The target is a putative oxidoreductase from Corynebacterium.

Target sequence: MKSKNCFRPFRNLFVRRILLAMTDPTPTSCQQAAFRDIFRGHPAGVALITATVDGEPAGITVSSVASLSLDPLSISFSLMKRTGSAERILRSRSQLVHFLSDAQSSIARSFAQSSADRFSESQGWQLAETGEPLLADARAVLRVHILDAARAGESTLIAAEVTDVLKAPDPAHPEDDIPALIFKDRRYFSSAQLKSD

Starting nanobody, numbered sequentially along its chain: EVQLVESGGGLVQAGGSLRLSCAASGRTSFILAVGWFRQAPGKERTFVARIAGHSGATYYADSVKGRFTISRDNAKNTVYLQMNSLKPEDTAIYYCAAKSLLKGGREYAYWGQGTQVTVSS

A model of the two together, with the target as the first chain:
């Protein structure tokens, strides 16, 4: 993949300051390319968010899930759109957040893009008691409901309260831990490939 | 897969009532919603009512709102359509249909054979 050469050392900061003062404060295509390059290299855990609204299922792969608070028990994540599956997730009463295993890169890819291969029998779906599509083989599964949301352009940043823990790693049996799916450099990796200090 | 069987149709005078049943069998644990549709002679099939398989949320076509009630009995895997204040224009073949997670979940993938409702004036 070729990227624009938007990042270079500056020998004369005065020249750069003059150019910035003469331009629209809107980010340039060069700044946008640099931003994408930074996040492409930033490793992220992969999650799959699911919901069902009025009998219509939705699912979206995200790499933005973070722990937010212990009181209330909460997480944050972002959705890049407010249409289609994202719209259904945003108006759903509850959602499941699946922390994906390193064996689930195919399903992660299916829900990261528009695809006809969603909710197929080969993907191992169940329905939770509250109606959300469930991947019981995920590394961990939380049920959440949205507390608040903030818009940034086409994206939405969500704070959600955890209402149930459907599956979690067992700290008494760390030998049973399932390696996580990691996304970096447009590729999927296993957390088992990481070296600890 | 899922099999749907409608029952309860028949002949009724205008102003009367009927209750239709839709019994589901097979892989019913993946049903997301059950709906009723109807087809009058020479016309296209049209939506009547829907009930969500988990939440129980209901939705009705404007032409039947206030007169028809959709409900379910999960123990029997059966969805009902209570039709009150029937009018001659309600005359149609009534079909039960189901959305399944394993068939993409957005389309009614399973259909019954239909039951005739005839409303005489």
């Amino acid at each position: 993949m070729k990227s624009k050469n938007c990042f270079r050392p500056f020998r004369n900061l005065f020249v750069r300051r003059i150019l910035l003062a003469m331009t629209d404060p809107t980010p340039t295509s060069c700044q946008q390319a640099a931003f994408r390059d930074i996040f492409r290299g930033h490793p992220a855990g992969v999650a799959l968010i699911t919901a069902t609204v009025d009998g219509e299922p939705a699912g979206i792969t995200v790499s933005s899930v973070a722990s937010l608070s212990l009181d209330p028990l909460s997480i944050s994540f972002s959705l890049m759109k407010r249409t289609g599956s994202a719209e259904r997730i945003l108006r759903s009463r509850s959602q499941l957040v699946h922390f994906l295993s390193d064996a689930q890169s195919s399903i992660a890819r299916s829900f990261a893009q528009s695809s006809a291969d969603r909710f197929s029998e080969s993907q191992g779906w169940q329905l939770a008691e509250t109606g959300e599509p469930l991947l019981a083989d995920a590394r961990a599964v939380l049920r959440v409901h949205i507390l608040d949301a903030a818009r940034a352009g086409e994206s939405t940043l969500i704070a959600a309260e955890v209402t149930d823990v459907l599956k979690a790693p067992d700290p008494a049996h760390p030998e049973d831990d399932i390696p996580a799916l990691i996304f970096k450099d447009r590729r999927y990796f296993s957390s088992a490939q990481l070296k600890s200090d | 897969e899922v099999q749907l069987v409608e029952s309860g149709g028949g002949l009724v005078q205008a102003g009367g009532s009927l209750r239709l049943s839709c019994a589901a069998s097979g892989r019913t644990s993946f049903i997301l919603a059950v709906g009723w549709f109807r087809q009058a002679p020479g016309k296209e099939r049209t939506f009547v009512a829907r009930i969500a398989g988990h939440s129980g949320a209901t939705y009705y076509a404007d032409s039947v709102k206030g007169r028809f009630t959709i409900s379910r009995d999960n123990a029997k895997n059966t969805v009902y359509l209570q039709m009150n204040s029937l009018k001659p224009e309600d005359t149609a073949i009534y079909y039960c249909a189901a959305k399944s997670l394993l068939k993409g979940g957005r389309e009614y993938a399973y259909w019954g054979q239909g039951t005739q409702v005839t409303v005489s004036s």

All structures here are computed, and every change in binding is a prediction from a modelled interface rather than a measurement.

Could F30L weaken the interaction with the target?

Result: Unlikely; it is predicted to stay similar. In the binder's CDR1, Phe30 only grazes the target's Trp125, Gln126 and Leu127. Leucine packs against Gln126, while the binder's His54 loses its packing on target Glu129. The aromatic ring seems dispensable, and the starting sequence remains the working design.

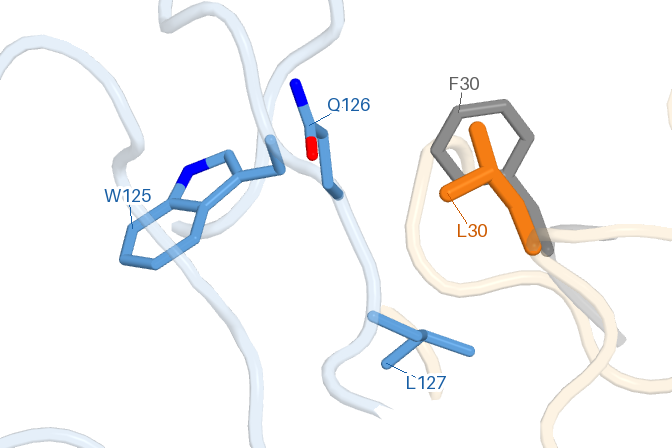
F30L near target Trp125, Gln126 and Leu127, with the old side chain gray, the new one orange and target residues blue. The close-ups each come from a single predicted structure, whose polar contacts are dashed; the text counts only contacts that most of the models share.

Would ordering K99L with G105H give us a better binder than we have now?

Result: No, a worse binder is predicted. In CDR3, Lys99 forms a salt bridge with target Glu56, and Gly105 lies lightly against target Gly55, Glu56 and Pro57. The mutant cannot be placed confidently on the target. Leucine cannot keep the salt bridge and histidine adds bulk, but their effects cannot be separated.

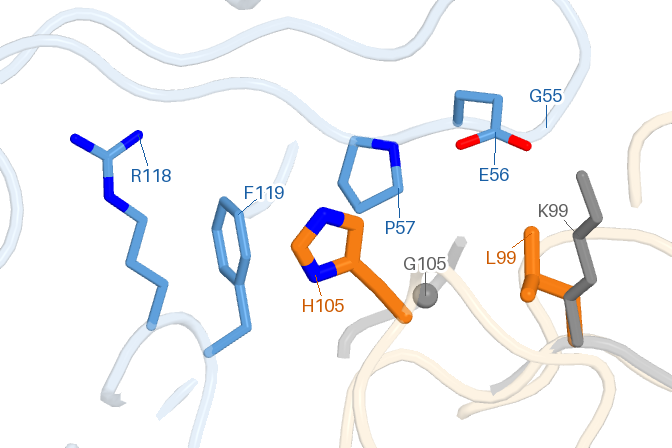
K99L and G105H near target Gly55, Glu56, Pro57, Arg118 and Phe119.

What does L102D do to the strength of the complex?

Result: It is predicted to weaken it. Leu102 in CDR3 rests against target Glu121, and with aspartate no reliable binding geometry emerges. Plausibly, a short polar side chain cannot replace leucine's packing, and a negative charge beside a glutamate adds to the cost.

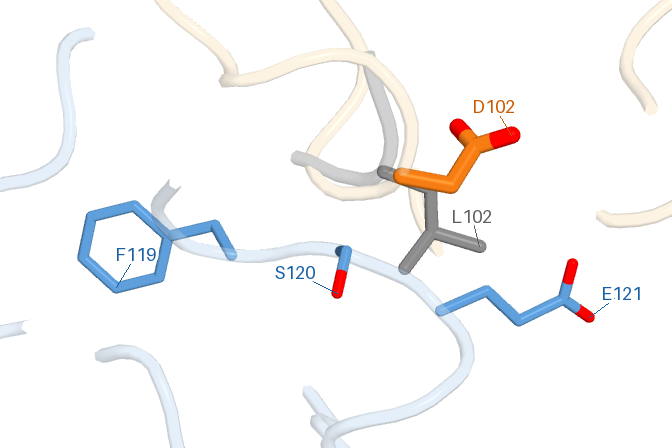
L102D near target Phe119, Ser120 and Glu121.

Is the interaction likely to be reinforced by L102N with R106D?

Result: No, likely undermined. Asparagine also gives up leucine's nonpolar contact with target Glu121. Aspartate removes the like-charge pairing of CDR3's Arg106 with target Arg88, which sounds helpful, yet the modelled arrangement is uncertain. Lost packing would fit both mutants at position 102, though R106D may contribute here.

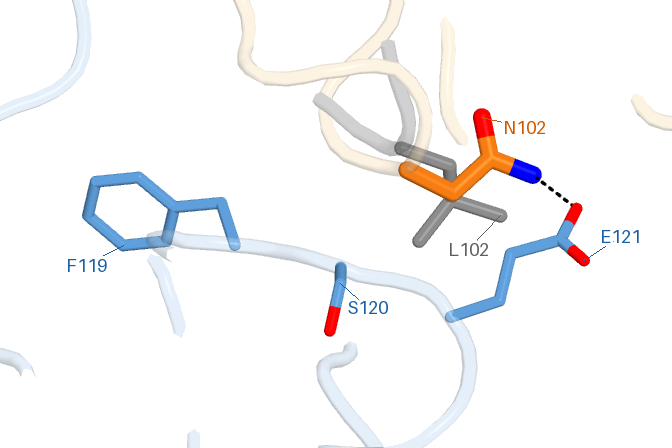
L102N near target Phe119, Ser120 and Glu121.

For binding, is the mutant with I31M and L32H an upgrade or a downgrade?

Result: A predicted downgrade. In CDR1, Ile31 hardly reaches target Leu127, whereas Leu32 packs against target Gly55, Pro57 and Leu127. The mutant finds no convincing placement. A polar ring may suit that nonpolar patch poorly, but the methionine could also be responsible.

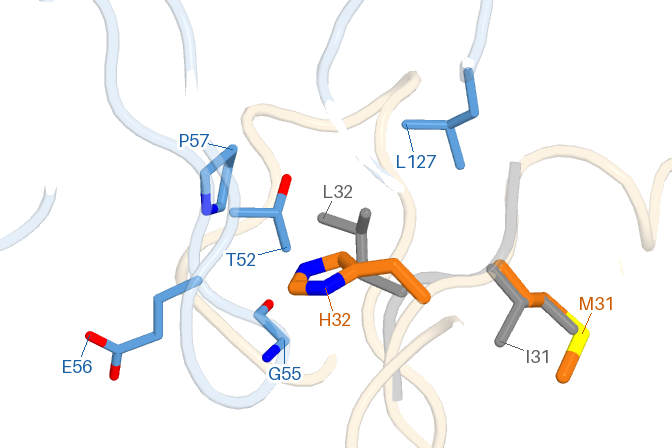
I31M and L32H, laid onto the earlier design's pose, near target Thr52, Gly55, Glu56, Pro57 and Leu127.

Is binding diminished in the I31L mutant?

Result: Yes, it is expected to be diminished. Leucine is as large and hydrophobic as isoleucine, yet the complex is no longer modelled with confidence. The faint contact of Ile31 with target Leu127 does not explain this.

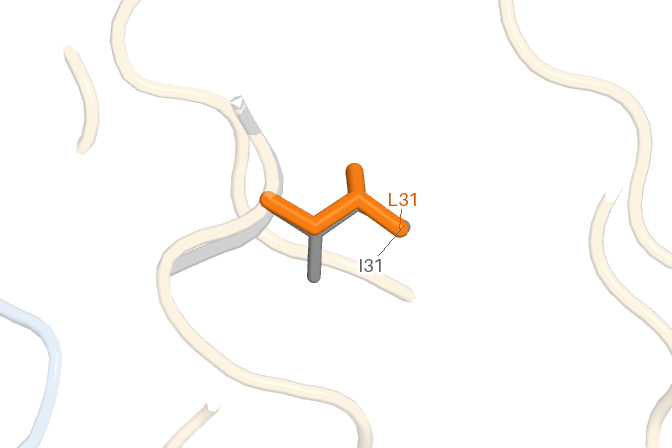
I31L, with no target residue close enough to be drawn.

Could I31G weaken the interaction?

Result: Yes, it likely weakens it. Glycine removes the side chain that brushed target Leu127, and again no dependable pose appears. Since even leucine is a poor substitute, isoleucine's particular branching may support the shape of CDR1, and so position the neighbouring Leu32.

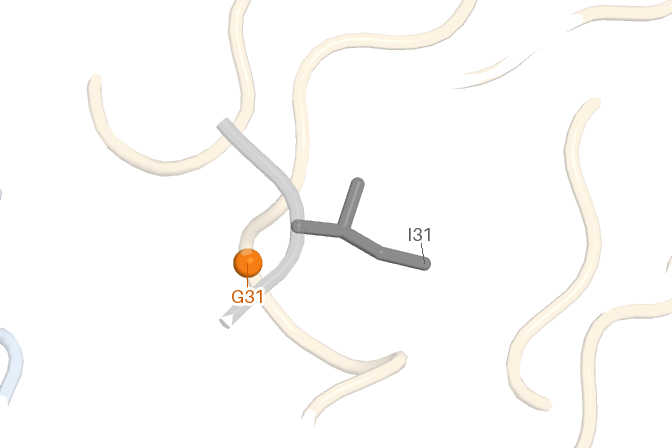
I31G, laid onto the earlier design's pose, with no target residue close enough to be drawn.

Would ordering S55E with A57S give us a better binder?

Result: Yes, a better binder is predicted, and it becomes the working design. Both mutations are in CDR2. Ala57 only skims target Asp54, whereas serine's hydroxyl hydrogen-bonds to it. Ser55 has no consistent contact, and glutamate there brings a like charge near the same aspartate. The binder's His54 also loses its packing on target Gly131. The hydrogen bond is an appealing explanation, but neither mutation is tested alone.

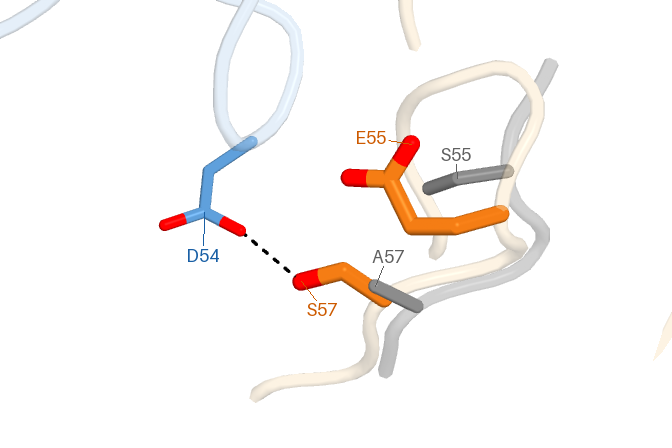
S55E and A57S near target Asp54.

What does L32F do to the strength of the complex?

Result: It is predicted to weaken it greatly. Leu32 fits against target Gly55, Pro57 and Leu127, while the phenylalanine mutant has no well-defined position on the target. The side chain is still hydrophobic, which suggests that size and shape matter here.

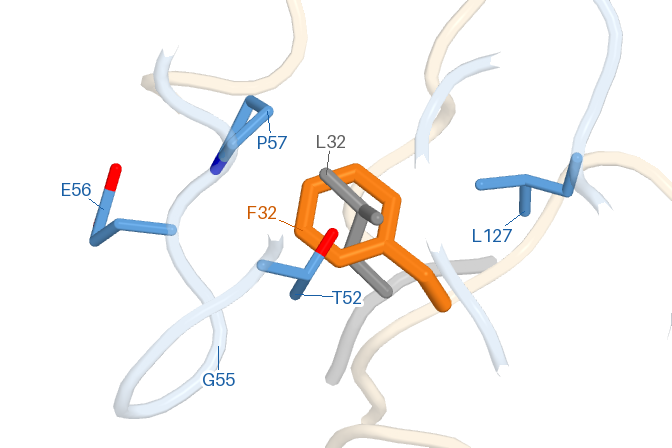
L32F near target Thr52, Gly55, Glu56, Pro57 and Leu127.

Is the interaction likely to be reinforced by L32Y?

Result: No, likely severely undermined. Tyrosine brings a ring and a hydroxyl to the same patch, and no trustworthy complex results. Histidine, phenylalanine and tyrosine are all flat and rigid, so the space between target Gly55, Pro57 and Leu127 probably favors leucine's compact, branched shape.

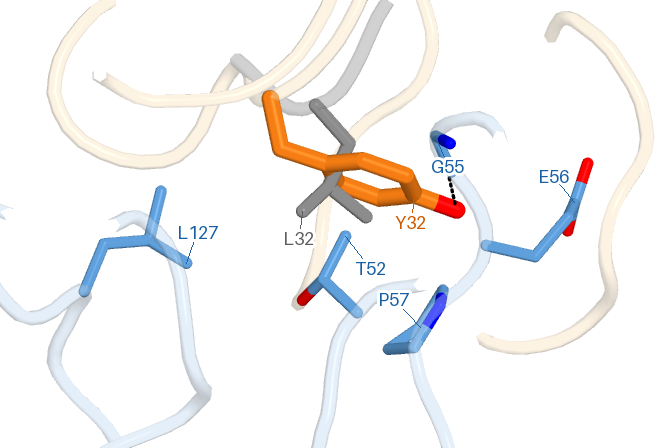
L32Y near target Thr52, Gly55, Glu56, Pro57 and Leu127.

Is the mutant with G53S and L101S an upgrade or a downgrade for binding?

Result: A large predicted downgrade. Gly53 in CDR2 makes only glancing contact with target Gly55. Leu101 in CDR3, however, nestles among target Pro57, Phe119, Trp125, Leu127 and Pro133. The mutant does not settle into a credible pose. Serine is too small and polar to fill that hydrophobic pocket, making L101S the likelier cause, though it is not isolated.

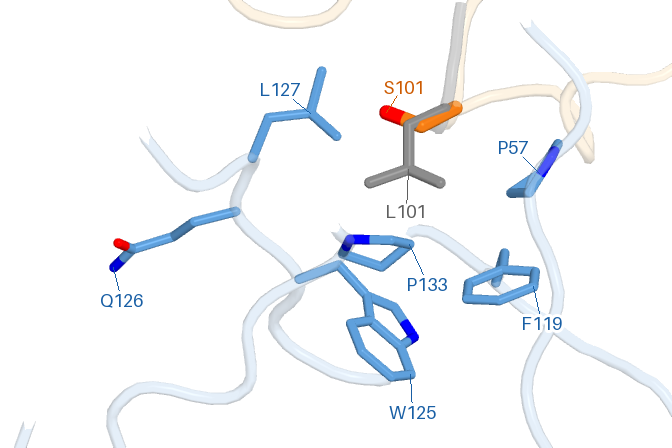
L101S, laid onto the earlier design's pose, near target Pro57, Phe119, Trp125, Gln126, Leu127 and Pro133.

Is binding diminished in the S57H mutant?

Result: Yes, predicted binding is diminished. The binder's Ser57 hydrogen-bonds to target Asp54. Histidine can also donate a hydrogen bond, but the mutant's placement is too uncertain to show one. Its ring may be too bulky for a site that accepts alanine and serine.

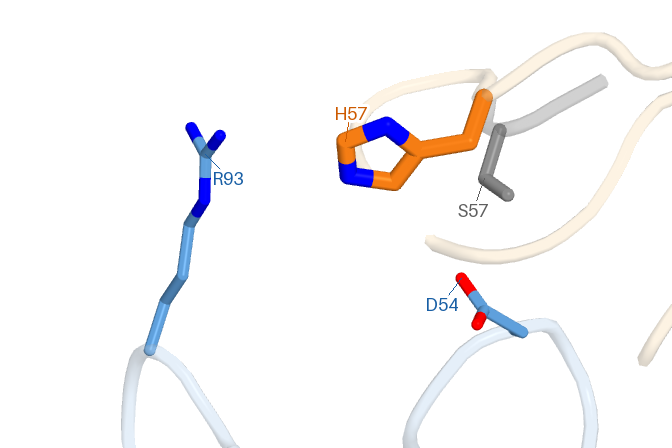
S57H near target Asp54 and Arg93.

Could S57D with L101R weaken the interaction?

Result: Yes, it likely weakens it sharply. Aspartate replaces the hydrogen-bond donor facing target Asp54 with a like charge, and arginine puts a long, charged side chain where Leu101 fills the hydrophobic pocket. No reliable complex is modelled, and either mutation could account for that.

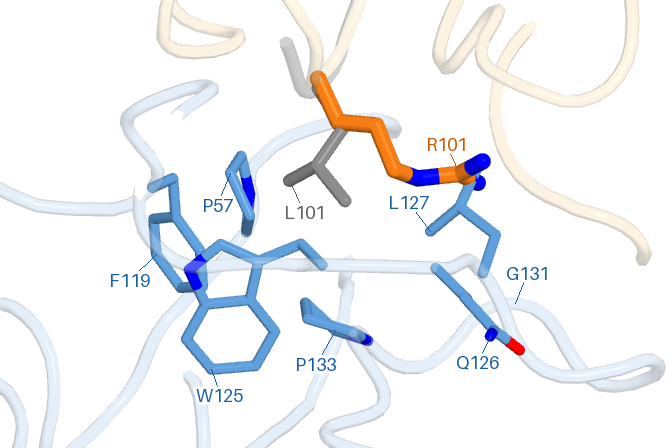
L101R, laid onto the earlier design's pose, near target Pro57, Phe119, Trp125, Gln126, Leu127, Gly131 and Pro133.

Would ordering S57R give us a better binder?

Result: No, a worse binder is predicted. Arginine might be expected to swap serine's hydrogen bond for a salt bridge with target Asp54, but the mutant docks without confidence. As with histidine, the inference is that this position needs a small side chain, even when a larger one has complementary chemistry.

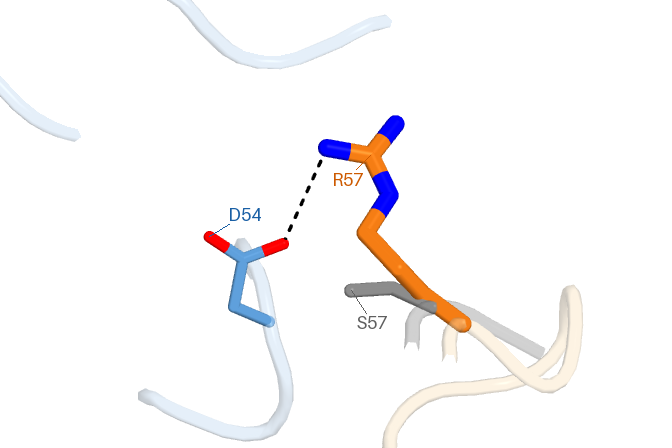
S57R near target Asp54.

What does L101R with R106V do to the strength of the complex?

Result: It is predicted to weaken it greatly, leaving the binding geometry unresolved. In the working design, Arg106 only brushes target Glu56, so valine removes little direct contact. Position 101 is never changed alone, but every mutant that puts a polar or charged residue in its pocket fares much worse, which points to Leu101 as an anchor.

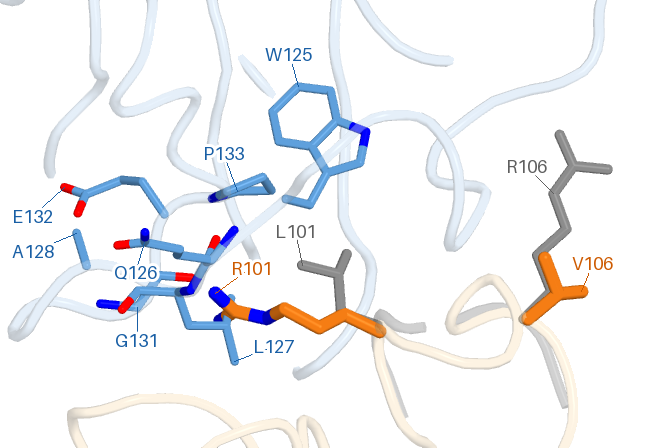
L101R and R106V, laid onto the earlier design's pose, with target Trp125, Gln126, Leu127, Ala128, Gly131, Glu132 and Pro133.

Is the interaction likely to be reinforced by G53I?

Result: Yes, likely strongly reinforced, and this mutant becomes the working design. Gly53 just touches target Gly55, and isoleucine makes no consistent target contact at all. The gains lie elsewhere: binder Ala33 now packs on target Gly55, binder His54 regains target Gly131, and binder Glu55 packs on target Thr52. Replacing flexible glycine with a branched side chain may steady CDR2 and seat its neighbours better.

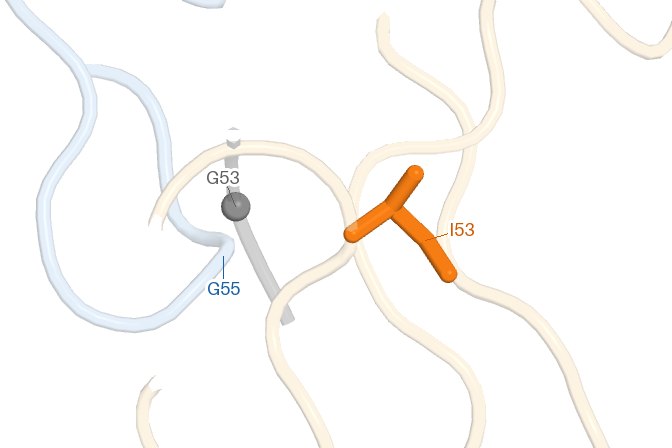
G53I near target Gly55.

Is the mutant with G105P and R106S an upgrade or a downgrade for binding?

Result: Neither; a sideways move is predicted, and the working design stays. Proline packs on target Pro57, which glycine only grazed. Serine removes the positive charge near target Arg88 and lightly touches target Glu56. The binder's Phe30 and Leu102 gain packing on target Trp125, but its Ala33 loses target Gly55. Extra contacts need not add up to a better interface.

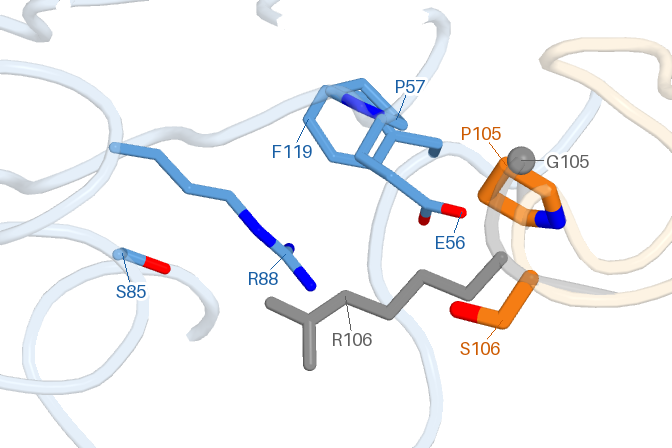
G105P and R106S near target Glu56, Pro57, Ser85, Arg88 and Phe119.

Is binding diminished in the mutant with S29W and H54S?

Result: Yes, it is expected to be diminished. In CDR1, tryptophan makes no more than the marginal contact Ser29 has with target Leu127. In CDR2, His54 packs on target Thr130 and Gly131, and serine trades this for a hydrogen bond to the Thr130 backbone. Binder Ala33 also loses target Gly55. The lost packing may outweigh the new bond, though tryptophan could share the blame.

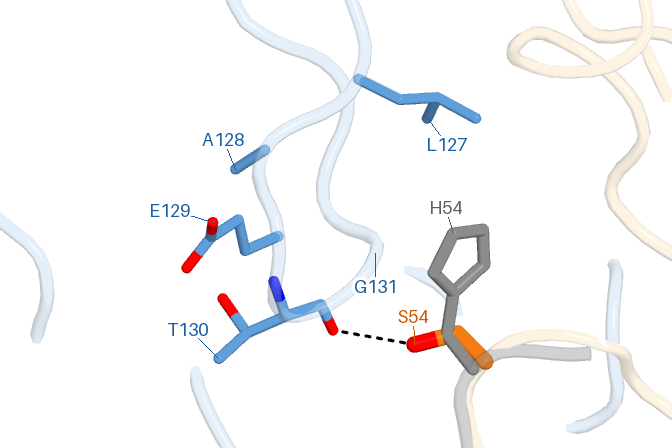
H54S near target Leu127, Ala128, Glu129, Thr130 and Gly131.

The best design overall carries G53I, S55E and A57S. Its interface is modelled with confidence, and it is predicted to bind far better than the starting nanobody.

Final sequence: EVQLVESGGGLVQAGGSLRLSCAASGRTSFILAVGWFRQAPGKERTFVARIAIHEGSTYYADSVKGRFTISRDNAKNTVYLQMNSLKPEDTAIYYCAAKSLLKGGREYAYWGQGTQVTVSS

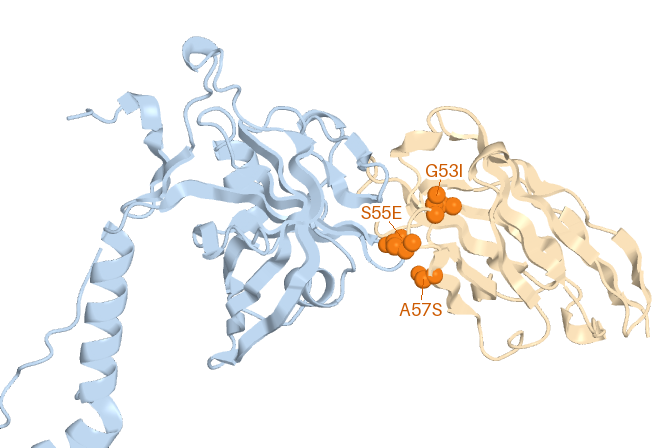
The final complex, with the target pale blue, the binder pale orange and side chains that differ from the start as orange spheres.

So what does this target want from a binder? The predictions favor two leucines at the core: Leu101 in the pocket of target Pro57, Phe119, Trp125, Leu127 and Pro133, and Leu32 against target Gly55, Pro57 and Leu127. Around them, the binder's Lys99 and Arg27 form salt bridges with target Glu56 and Glu121 respectively, and its Leu102 packs on Glu121.

In CDR2, they favor a small hydrogen-bond donor at position 57 facing target Asp54, and His54 against target Thr130 and Gly131. In the final model, the binder's Glu55 packs on target Thr52 and Val53 and hydrogen-bonds to the backbone of target Val53 and Asp54. Isoleucine is preferred at binder positions 31 and 53, probably for shaping the loops.

The predictions argue against rings at binder position 32, bulky side chains at 57, and polar or charged ones at 101 and 102. Leucine at 30, or proline and serine together at 105 and 106, appear tolerated but bring no predicted gain.